This minibinder is aimed at a VCBS repeat-containing protein from Streptomyces; the sequence shown may be one domain of it.

Target sequence: MRCPGAEPGGVVVSRGRGDGTFEPARLVLNDFGSAQGWTAAKHLRFLADVTGDGTPDIVGFGDEGVWVSHNDGEGGFEQAQLVCRGFGHDDDAGAWRVGRHPRFLADITGDGRVDIVGFGGPGVYVARNLFRRFRTR
Starting binder: KPEPFNLFGEDEEIFVLNFKRPGDRSLSESERKKFSSMLEKATSIEEKIEVTREMYRAYERNRRERQ

Modelled complex:
Amino acid sequence: MRCPGAEPGGVVVSRGRGDGTFEPARLVLNDFGSAQGWTAAKHLRFLADVTGDGTPDIVGFGDEGVWVSHNDGEGGFEQAQLVCRGFGHDDDAGAWRVGRHPRFLADITGDGRVDIVGFGGPGVYVARNLFRRFRTR
Amino acid sequence: KPEPFNLFGEDEEIFVLNFKRPGDRSLSESERKKFSSMLEKATSIEEKIEVTREMYRAYERNRRERQ
């Protein structure tokens, strides 16, 4: 089994037992799977700590843009939300293509949170992670 | 309209370092040539990311000096 995003029903996880073995995989989110329209030919999926809380979140480069599902800290993930309208497969999202336009999550700005980096046709695109800047109260 | 809260900002928070476009003032001409060469030579993801960090530092320095 290569990756969680390959399951038709969505995201599955297997919990480690601490001795190098794993519990059976269980479905934890009905999204990012082929039943929800995600395919490896068109879309990229990553685990990254977007919020800075020490737990990995799910980040998907989908048709309409970038979707994030936050780790809830309790073995599951929250409903995915569209957080950026760029870096996506659709023309309106920039017509990004697997195999042609690499995309990654990395801390570019030095603030300890991952940012979005895309190597598109015109050049290098960076979207800053503004999570803390948009929190009001 | 998408989500009421945008974690990665709007279009104004996404910048493009178009090293092939003359007249783009986010980087000087010499900086663009340098970074274009560095990106062309970068073969791993880690190398490309590090070049991008250097490009971002130059962009931020230039922006601050201009206001």

No laboratory measurement supports anything below: the structures and the verdicts on binding alike are computed predictions.

## Candidate 1: Glu12 and Phe19

The starting design is the first parent. Phenylalanine in place of Glu12 changes a strand residue with no steady target contact; leucine in place of Phe19 changes a loop residue that only grazes the target's Pro122, Gly123 and Val124. What happens when one position turns greasy and the other shrinks?

The modelled interaction gets much stronger, and this candidate becomes the parent. Phe12 now packs against target Val83, Ile116, Ala127 and Asn129, while Leu19 gains a backbone hydrogen bond with Pro122. The binder also shifts, losing some Leu7 contacts but gaining backbone bonds at Asp11, Glu13 and Lys20. A likely reason is that an aromatic ring suits this mostly nonpolar patch better than a charge, though the two substitutions are not separated.

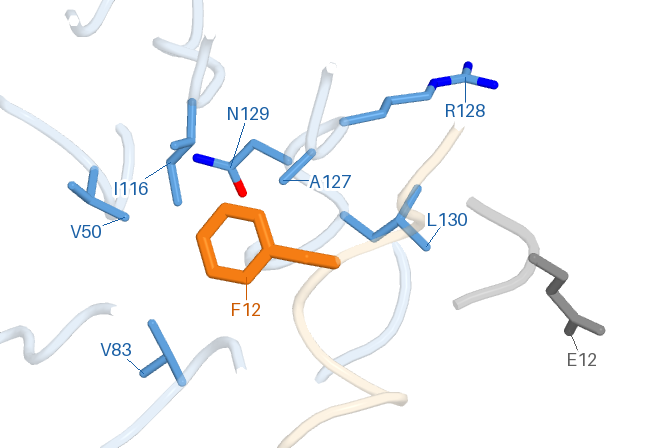
Phenylalanine in place of Glu12, with the old side chain in gray, the new one in orange and target residues, including Val83, Ile116, Ala127 and Asn129, in blue. The close-ups each come from a single predicted structure, whose polar contacts are dashed; only those that persist from model to model count as bonds in the text.

## Candidate 2: Phe15, Val16 and Leu17

Three neighbors on the binder's first strand change together: proline in place of Phe15, leucine in place of Val16 and phenylalanine in place of Leu17. Phe15 and Leu17 form backbone hydrogen bonds with target Val126 and Val124 and pack there too; Val16 packs on Tyr125. Can the strand absorb all three?

The modelled interaction gets weaker, so the parent stays. Pro15 has no backbone bond to the target and rests on Pro122, Gly123 and Tyr125, while Leu16 takes up a bond with Val124 as the pose shifts. Proline lacks a backbone N–H, which probably makes it awkward in a hydrogen-bonded strand.

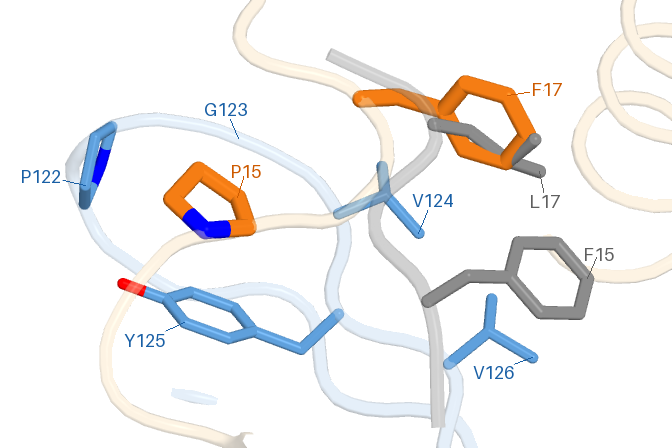
Proline in place of Phe15 and phenylalanine in place of Leu17, near target Pro122, Gly123, Val124, Tyr125 and Val126.

## Candidate 3: Lys1 and Tyr56

Glutamate in place of Lys1 alters a loop end with no steady target contact. Leucine in place of Tyr56 alters a residue on the second helix that packs on the target's Ile108 and Thr109. Does a smaller, purely greasy side chain do the tyrosine's job?

The prediction is a much weaker interaction, and the parent is kept. Leu56 holds Ile108 but loses Thr109, and the binder's Leu17 no longer packs on Val126. Leucine has neither the ring nor the hydroxyl of tyrosine, a plausible cost, although Glu1 changed at the same time.

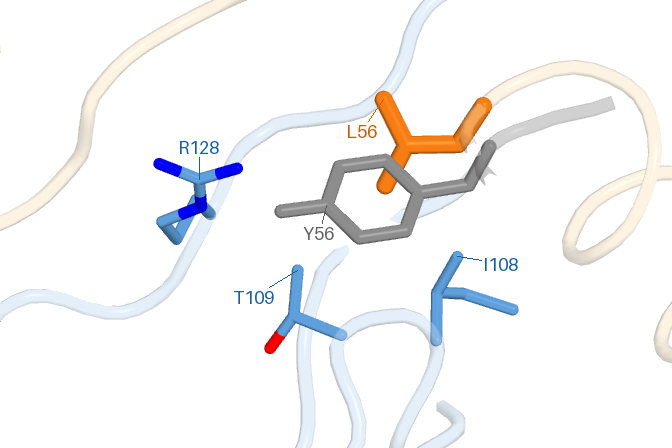
Leucine in place of Tyr56, near target Ile108, Thr109 and Arg128.

## Candidate 4: Phe5 and Glu10

Here aspartate in place of Phe5 and arginine in place of Glu10 both fall in the loop before the first strand. In this parent Phe5 has no steady target contact, and Glu10 merely brushes Leu130. How much can such positions matter?

The modelled interaction stays about the same, and the parent stands. Neither Asp5 nor Arg10 finds a steady contact, so the interface probably has little to gain or lose here in this pose.

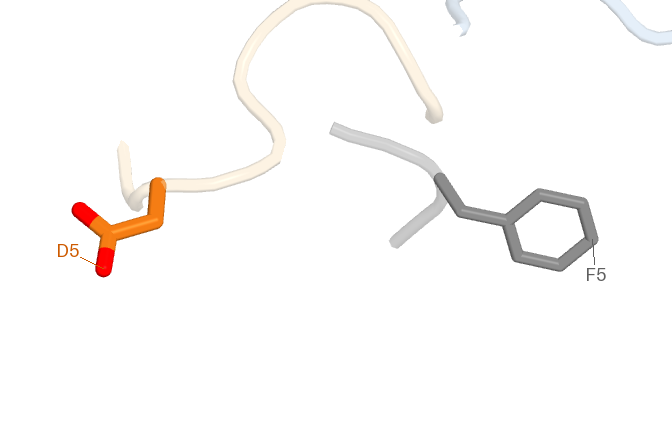
Aspartate in place of Phe5, with no target residue close enough to be drawn.

## Candidate 5: Pro4 and Phe15

Histidine in place of Pro4 touches a loop residue that skims target Gln81 and Leu82. Methionine in place of Phe15 swaps a strand ring, bonded through its backbone to Val126 and packed on it, for a flexible chain. Is flexibility a fair trade for the ring?

The interaction is predicted to get weaker; the parent is unchanged. Yet Met15 keeps both Val126 contacts and adds Arg128, and Ile14 gains Phe87. His4 loses its light touch, but the contacts do not really explain the drop.

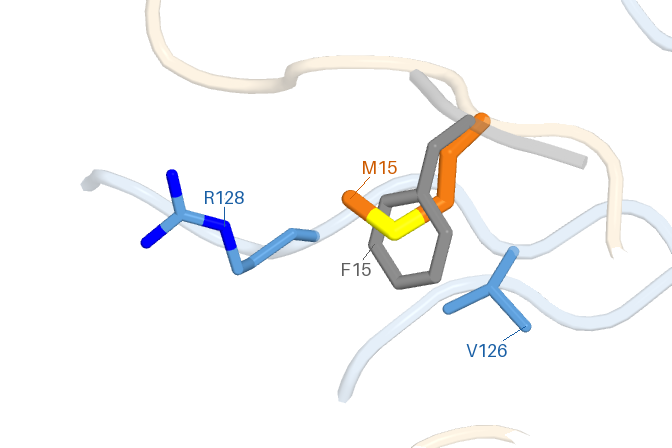
Methionine in place of Phe15, near target Val126 and Arg128.

## Candidate 6: Glu3 and Gly9

Leucine in place of Glu3 and glutamate in place of Gly9 are both loop substitutions, and neither original residue has a steady target contact. Could a side chain at either place reach something useful?

The modelled interaction gets stronger, and this candidate is the new parent. Leu3 finds no steady contact, but Glu9 packs on target Val83 and Arg85 and forms a salt bridge with Arg85; Leu7 also gains Phe131. Opposite charges offer a likely reason, without proving that Glu9 alone is responsible.

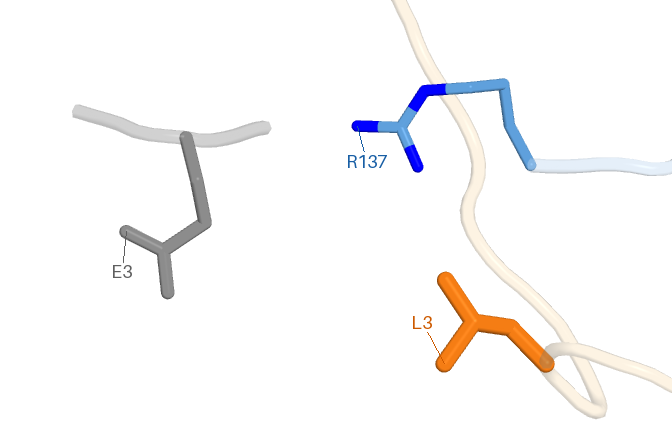
Leucine in place of Glu3, near target Arg137.

## Candidate 7: Phe5 and Phe15

In the new parent, the loop residue Phe5 packs on target Thr51, Asp53, His70, Phe131 and Arg133. It becomes leucine, while arginine takes the place of Phe15, which packs on Val126 and shares a backbone bond with it. Will a smaller side chain and a charged one hold these places?

They do so less well: the modelled interaction gets weaker, and the parent remains. Leu5 retains Thr51, His70 and Phe131 but not Asp53 or Arg133. Arg15 keeps the backbone bond yet loses its packing on Val126, perhaps because a charged chain is a poor partner for valine.

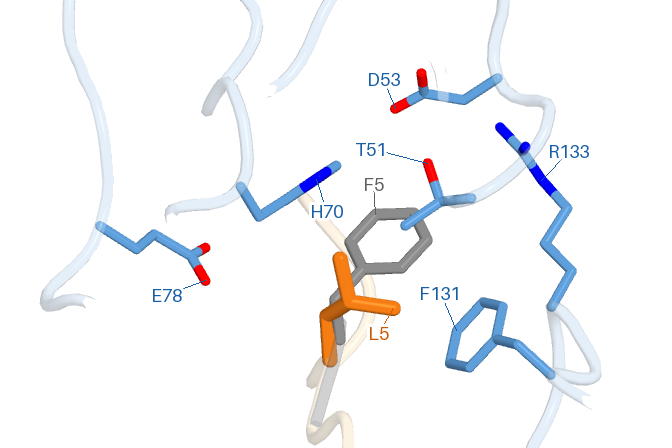
Leucine in place of Phe5, near target Thr51, Asp53, His70, Glu78, Phe131 and Arg133.

## Candidate 8: Phe15 and Asn18

Two strand positions grow. Tryptophan in place of Phe15 enlarges the ring over target Val126, and tyrosine in place of Asn18 replaces a residue that just grazes Pro122. Does more aromatic surface mean a better grip?

The modelled interaction gets much weaker, leaving the parent in place. Trp15 keeps the Val126 contacts and Tyr18 does pack on Pro122, but Leu17 loses its packing on Val124 and Val126, and Leu7 loses Phe131. The extra bulk may be crowding its neighbors.

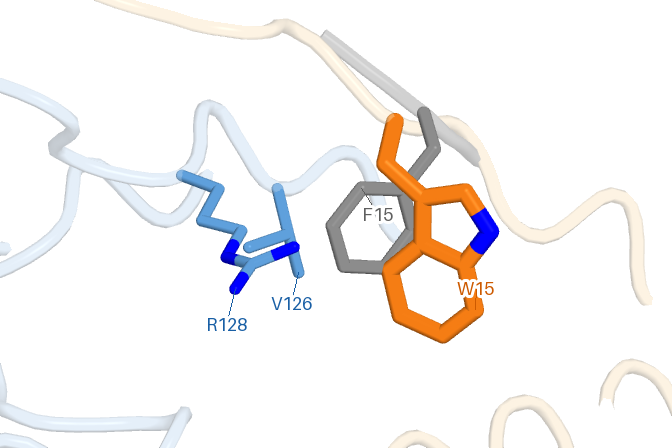
Tryptophan in place of Phe15, near target Val126 and Arg128.

## Candidate 9: Phe15, Leu17 and Ile45

Isoleucine in place of Phe15 and phenylalanine in place of Leu17 reshape the strand beside target Val126 and Val124. Proline in place of Ile45 alters the second helix, where the isoleucine has no steady target contact. Do the three balance out?

The prediction hardly moves, so the parent stays. Ile15 keeps its backbone bond but packs on Arg128 instead of Val126; Phe17 keeps all of Leu17's contacts, and Pro45 newly packs on Phe104. Gains and losses may cancel, but this candidate cannot assign them.

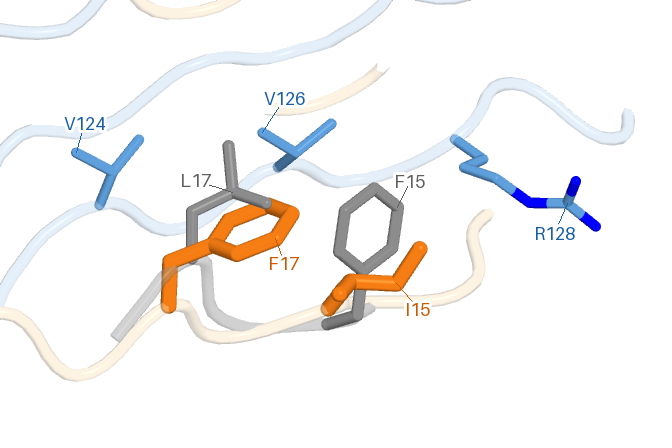
Phenylalanine in place of Leu17 and isoleucine in place of Phe15, near target Val124, Val126 and Arg128.

## Candidate 10: Phe5 and Glu9

Lysine in place of Phe5 removes a ring that packs on Thr51, Asp53, His70, Phe131 and Arg133 of the target. Glycine in place of Glu9 removes the side chain paired with Arg85. Are these two loop contacts worth keeping?

In the prediction, the interaction gets weaker without them, and the parent holds. Lys5 barely reaches Gln81, Gly9 only skims Val83, and Leu7 loses Phe131. The lost ring packing and salt bridge are a reasonable explanation, but their shares are unknown.

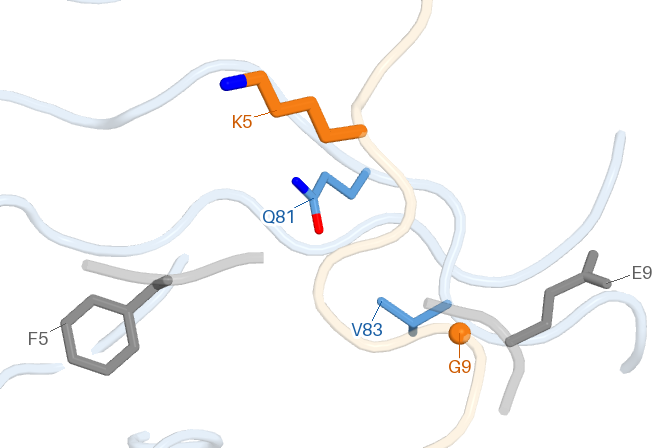
Lysine in place of Phe5 and glycine in place of Glu9, near target Gln81 and Val83.

## Candidate 11: Glu9, Glu13 and Phe15

Now arginine replaces Glu9, the partner of target Arg85; glutamine replaces Glu13, whose backbone bonds with Arg128; and lysine replaces Phe15 on Val126. What follows when two negative charges go and two positive ones arrive?

The modelled interaction gets weaker, and the parent is retained. Arg9 gains a backbone bond with Leu82 but lies close to Arg135, a like charge that probably repels it. Gln13 keeps its backbone bond and adds Leu130, while Lys15 keeps its bond but not its packing. The pose shifts as well, so blame is shared.

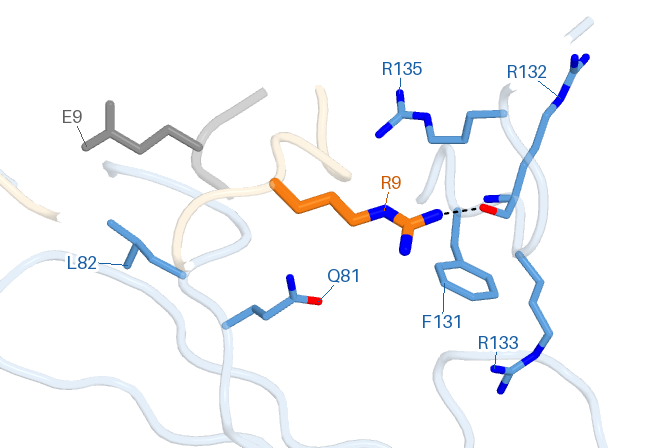
Arginine in place of Glu9, near target Gln81, Leu82, Phe131, Arg132, Arg133 and Arg135.

## Candidate 12: Ile14 and Arg53

Phenylalanine in place of Ile14 enlarges a strand residue packed on target Cys84 and Ala127. Glutamate in place of Arg53 reverses the charge of a helix residue whose side chain hydrogen-bonds to the backbone of Asp107 and packs on Ile108. Which way does this tip the balance?

Sharply down: the predicted interaction gets much weaker, and the parent survives. Phe14 trades Cys84 for Phe87 and Tyr125, while Glu53 keeps only Ile108. Placing a negative charge near Asp107 is a likely problem, though Phe14 may contribute.

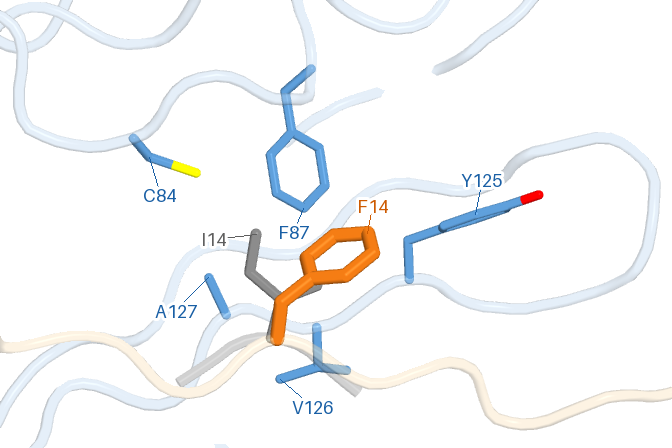
Phenylalanine in place of Ile14, near target Cys84, Phe87, Tyr125, Val126 and Ala127.

## Candidate 13: Pro2, Ile49 and Arg53

Methionine in place of Pro2 changes a loop residue without steady contact. On the second helix, leucine replaces Ile49, which packs on target Phe104 and Ala106, and glutamine replaces Arg53, which holds Asp107 and Ile108. Can an uncharged side chain stand in for the arginine?

The modelled interaction is about as strong as before, and the parent stays. Gln53 keeps both the hydrogen bond to Asp107's backbone and the packing on Ile108. Leu49 swaps Phe104 for Val117 and Phe119. Polarity without charge seems sufficient at position 53.

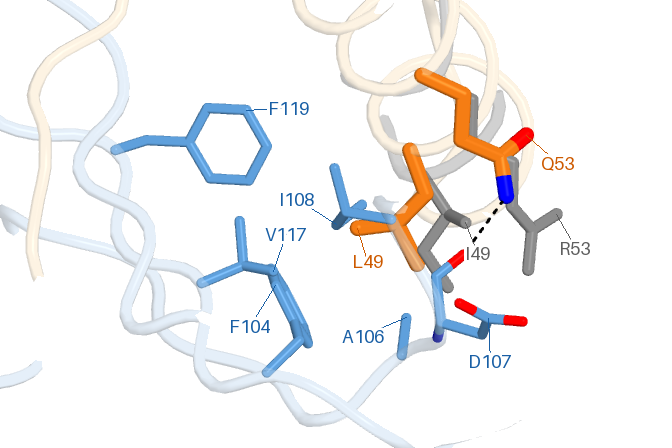
Leucine in place of Ile49 and glutamine in place of Arg53, near target Phe104, Ala106, Asp107, Ile108, Val117 and Phe119.

## Candidate 14: Leu7, Glu13 and Leu19

Tyrosine replaces Leu7, a loop residue packed on target Thr51, Val68, Val83 and Phe131, with a backbone bond to Gln81. Aspartate replaces Glu13, and methionine replaces Leu19, which bonds through its backbone with Pro122 and packs on Gly123. Do these modest swaps preserve the fit?

Not according to the prediction: the interaction gets weaker, and the parent continues. Asp13 gains a salt bridge with Arg128, but Tyr7 loses every steady contact and Met19 loses its backbone bond. The larger, more polar tyrosine probably suits Leu7's greasy surroundings poorly.

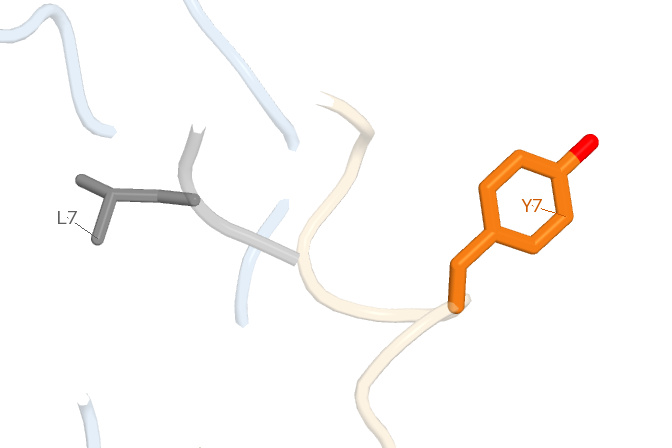
Tyrosine in place of Leu7, with no target residue close enough to be drawn.

## Candidate 15: Lys1, Arg21 and Ile45

Glutamine in place of Lys1 and asparagine in place of Arg21 alter loop residues that pack on target Phe134 and Pro122. Proline in place of Ile45 alters a helix position with no steady contact. Do two contacts outweigh one new possibility?

The modelled interaction gets stronger, and this candidate becomes the parent. Gln1 and Asn21 make no steady contact, but Pro45 packs on Phe104 and Thr52 gains Val124. Nonpolar packing on the target's phenylalanine may help; no variant isolates it.

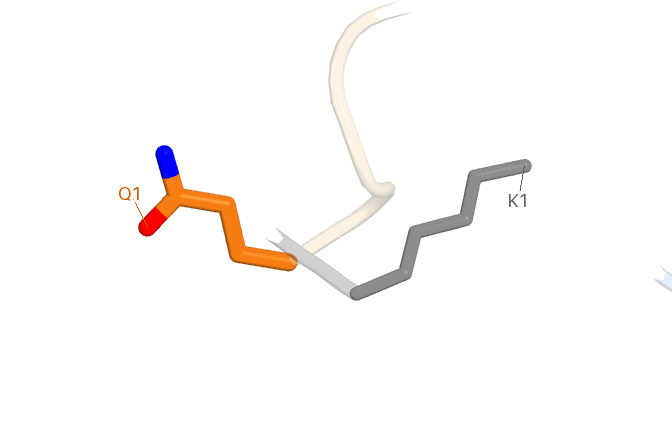
Glutamine in place of Lys1, with no target residue close enough to be drawn.

## Candidate 16: Glu13 and Phe15

Leucine in place of Glu13 removes a charge from a strand residue bonded through its backbone with target Arg128. Isoleucine in place of Phe15 removes the ring over Val126. Does a greasier, slimmer edge fit?

The modelled interaction gets weaker; the parent is unchanged. Both backbone bonds survive, but Ile15 packs on Arg128 rather than Val126. Ile14 gains Phe87 and Tyr56 gains Arg128, so contacts alone do not settle it; the smaller side chain at 15 may cover Val126 less well.

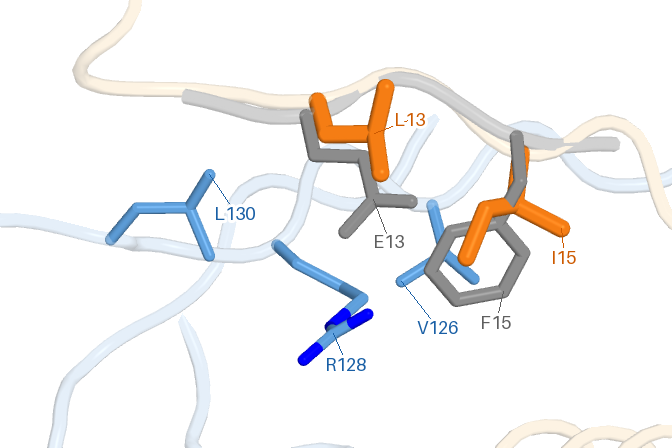
Isoleucine in place of Phe15 and leucine in place of Glu13, near target Val126, Arg128 and Leu130.

## Candidate 17: Glu13, Val16 and Leu17

Leucine again replaces Glu13, now with proline in place of Val16, which packs on target Tyr125, and phenylalanine in place of Leu17, which bonds with and packs on Val124 and also packs on Val126. Can proline sit in the middle of this strand?

The prediction is a much weaker interaction, and the parent stays. Pro16 still packs on Tyr125 and Phe17 keeps its contacts, but Phe15 loses its packing on Val126 and Lys20 its bond with Pro122. Proline's rigidity may disturb the strand, though it is one of three changes.

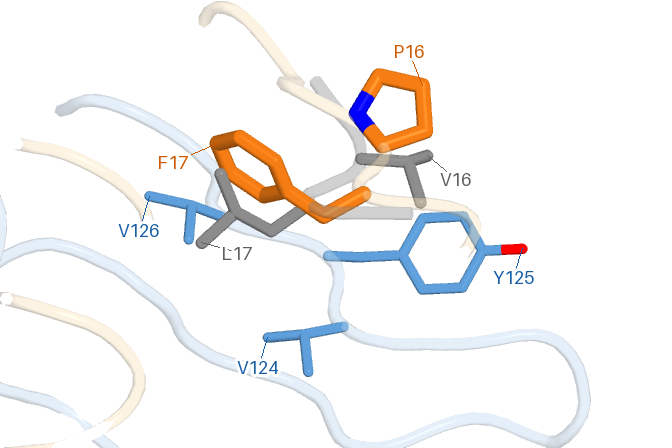
Phenylalanine in place of Leu17 and proline in place of Val16, near target Val124, Tyr125 and Val126.

## Candidate 18: Glu13, Phe15 and Leu17

Leucine in place of Glu13 and isoleucine in place of Phe15 return, joined by phenylalanine in place of Leu17. The original three all have backbone bonds with the target, at Arg128, Val126 and Val124. Does the added ring make up for the one removed?

The modelled interaction gets much weaker, and the parent holds. All three backbone bonds remain, yet Leu19 loses Gly123 and Lys20 loses its packing on Pro122. Since the pair without Phe17 fares less badly, the larger residue at 17 probably adds to the harm.

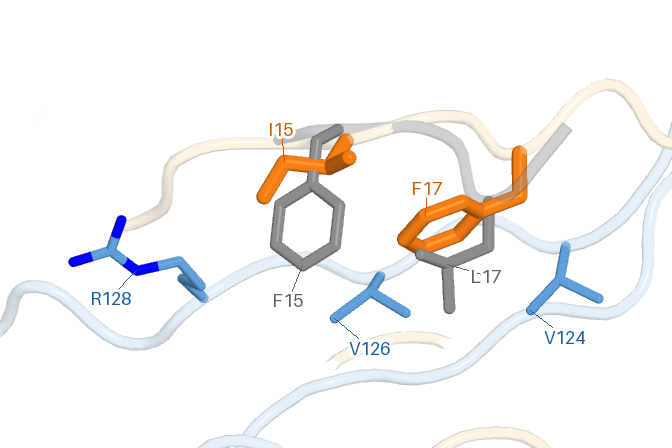
Phenylalanine in place of Leu17 and isoleucine in place of Phe15, near target Val124, Val126 and Arg128.

## Candidate 19: Pro2, Phe15 and Leu17

Lysine in place of Pro2, which has no steady contact, accompanies isoleucine in place of Phe15 and phenylalanine in place of Leu17, beside target Val126 and Val124. With Glu13 left alone, how does the strand pair fare?

The modelled interaction gets weaker, and the parent is kept. Tyr56 gains a hydrogen bond to Arg128, but Leu19 loses Gly123 and Lys20 loses both its bond and its packing at Pro122. Swapping the sizes at 15 and 17 may upset the neighboring loop.

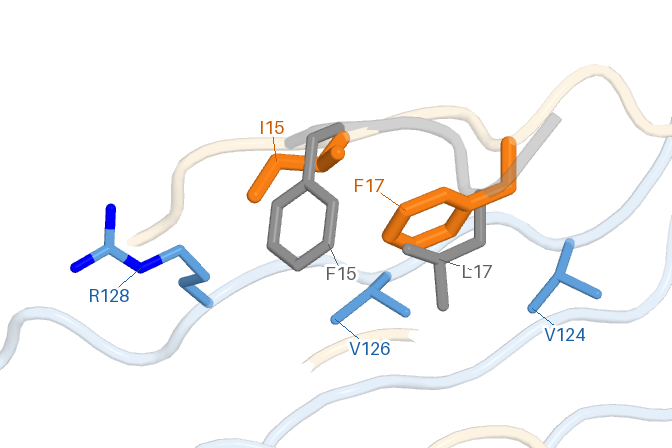
Phenylalanine in place of Leu17 and isoleucine in place of Phe15, near target Val124, Val126 and Arg128.

## What this target wants from a binder

The overall best is candidate 15, whose modelled interaction is much stronger than the starting design's.

Final binder: QPLPFNLFEEDFEIFVLNLKNPGDRSLSESERKKFSSMLEKATSPEEKIEVTREMYRAYERNRRERQ

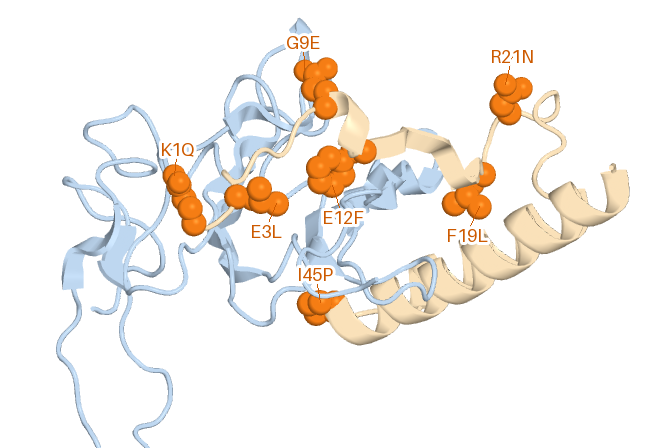
The whole final complex, with the target pale blue, the binder pale orange and the side chains that differ from the start shown as orange spheres.

The predictions favor a first strand that bonds through its backbone with target Val124, Val126 and Arg128. Position 15 favors phenylalanine: every candidate that replaces it is weaker except one, which breaks even alongside other changes. Leucine at 17 and valine at 16 look best left alone, and proline in this strand is a poor bet. Position 12 appears to want an aromatic ring against Val83, Ile116 and Ala127. Leucine serves at 7 and 19, where replacements came only in combination.

On the second helix, Tyr56 seems worth keeping for Ile108 and Thr109. Position 53 needs a polar side chain that can reach Asp107's backbone; arginine and glutamine manage this, while glutamate does not. A small nonpolar residue at 45 may help against Phe104.

In the loop before the strand, glutamate at 9 looks useful near Arg85, though that salt bridge is not among the final model's main contacts. Extra positive charge near the target's arginines, oversized rings at 15 and 17, and charged chains over Val126 are best avoided. Most of these lessons come from combined substitutions, so they are leads to test rather than rules.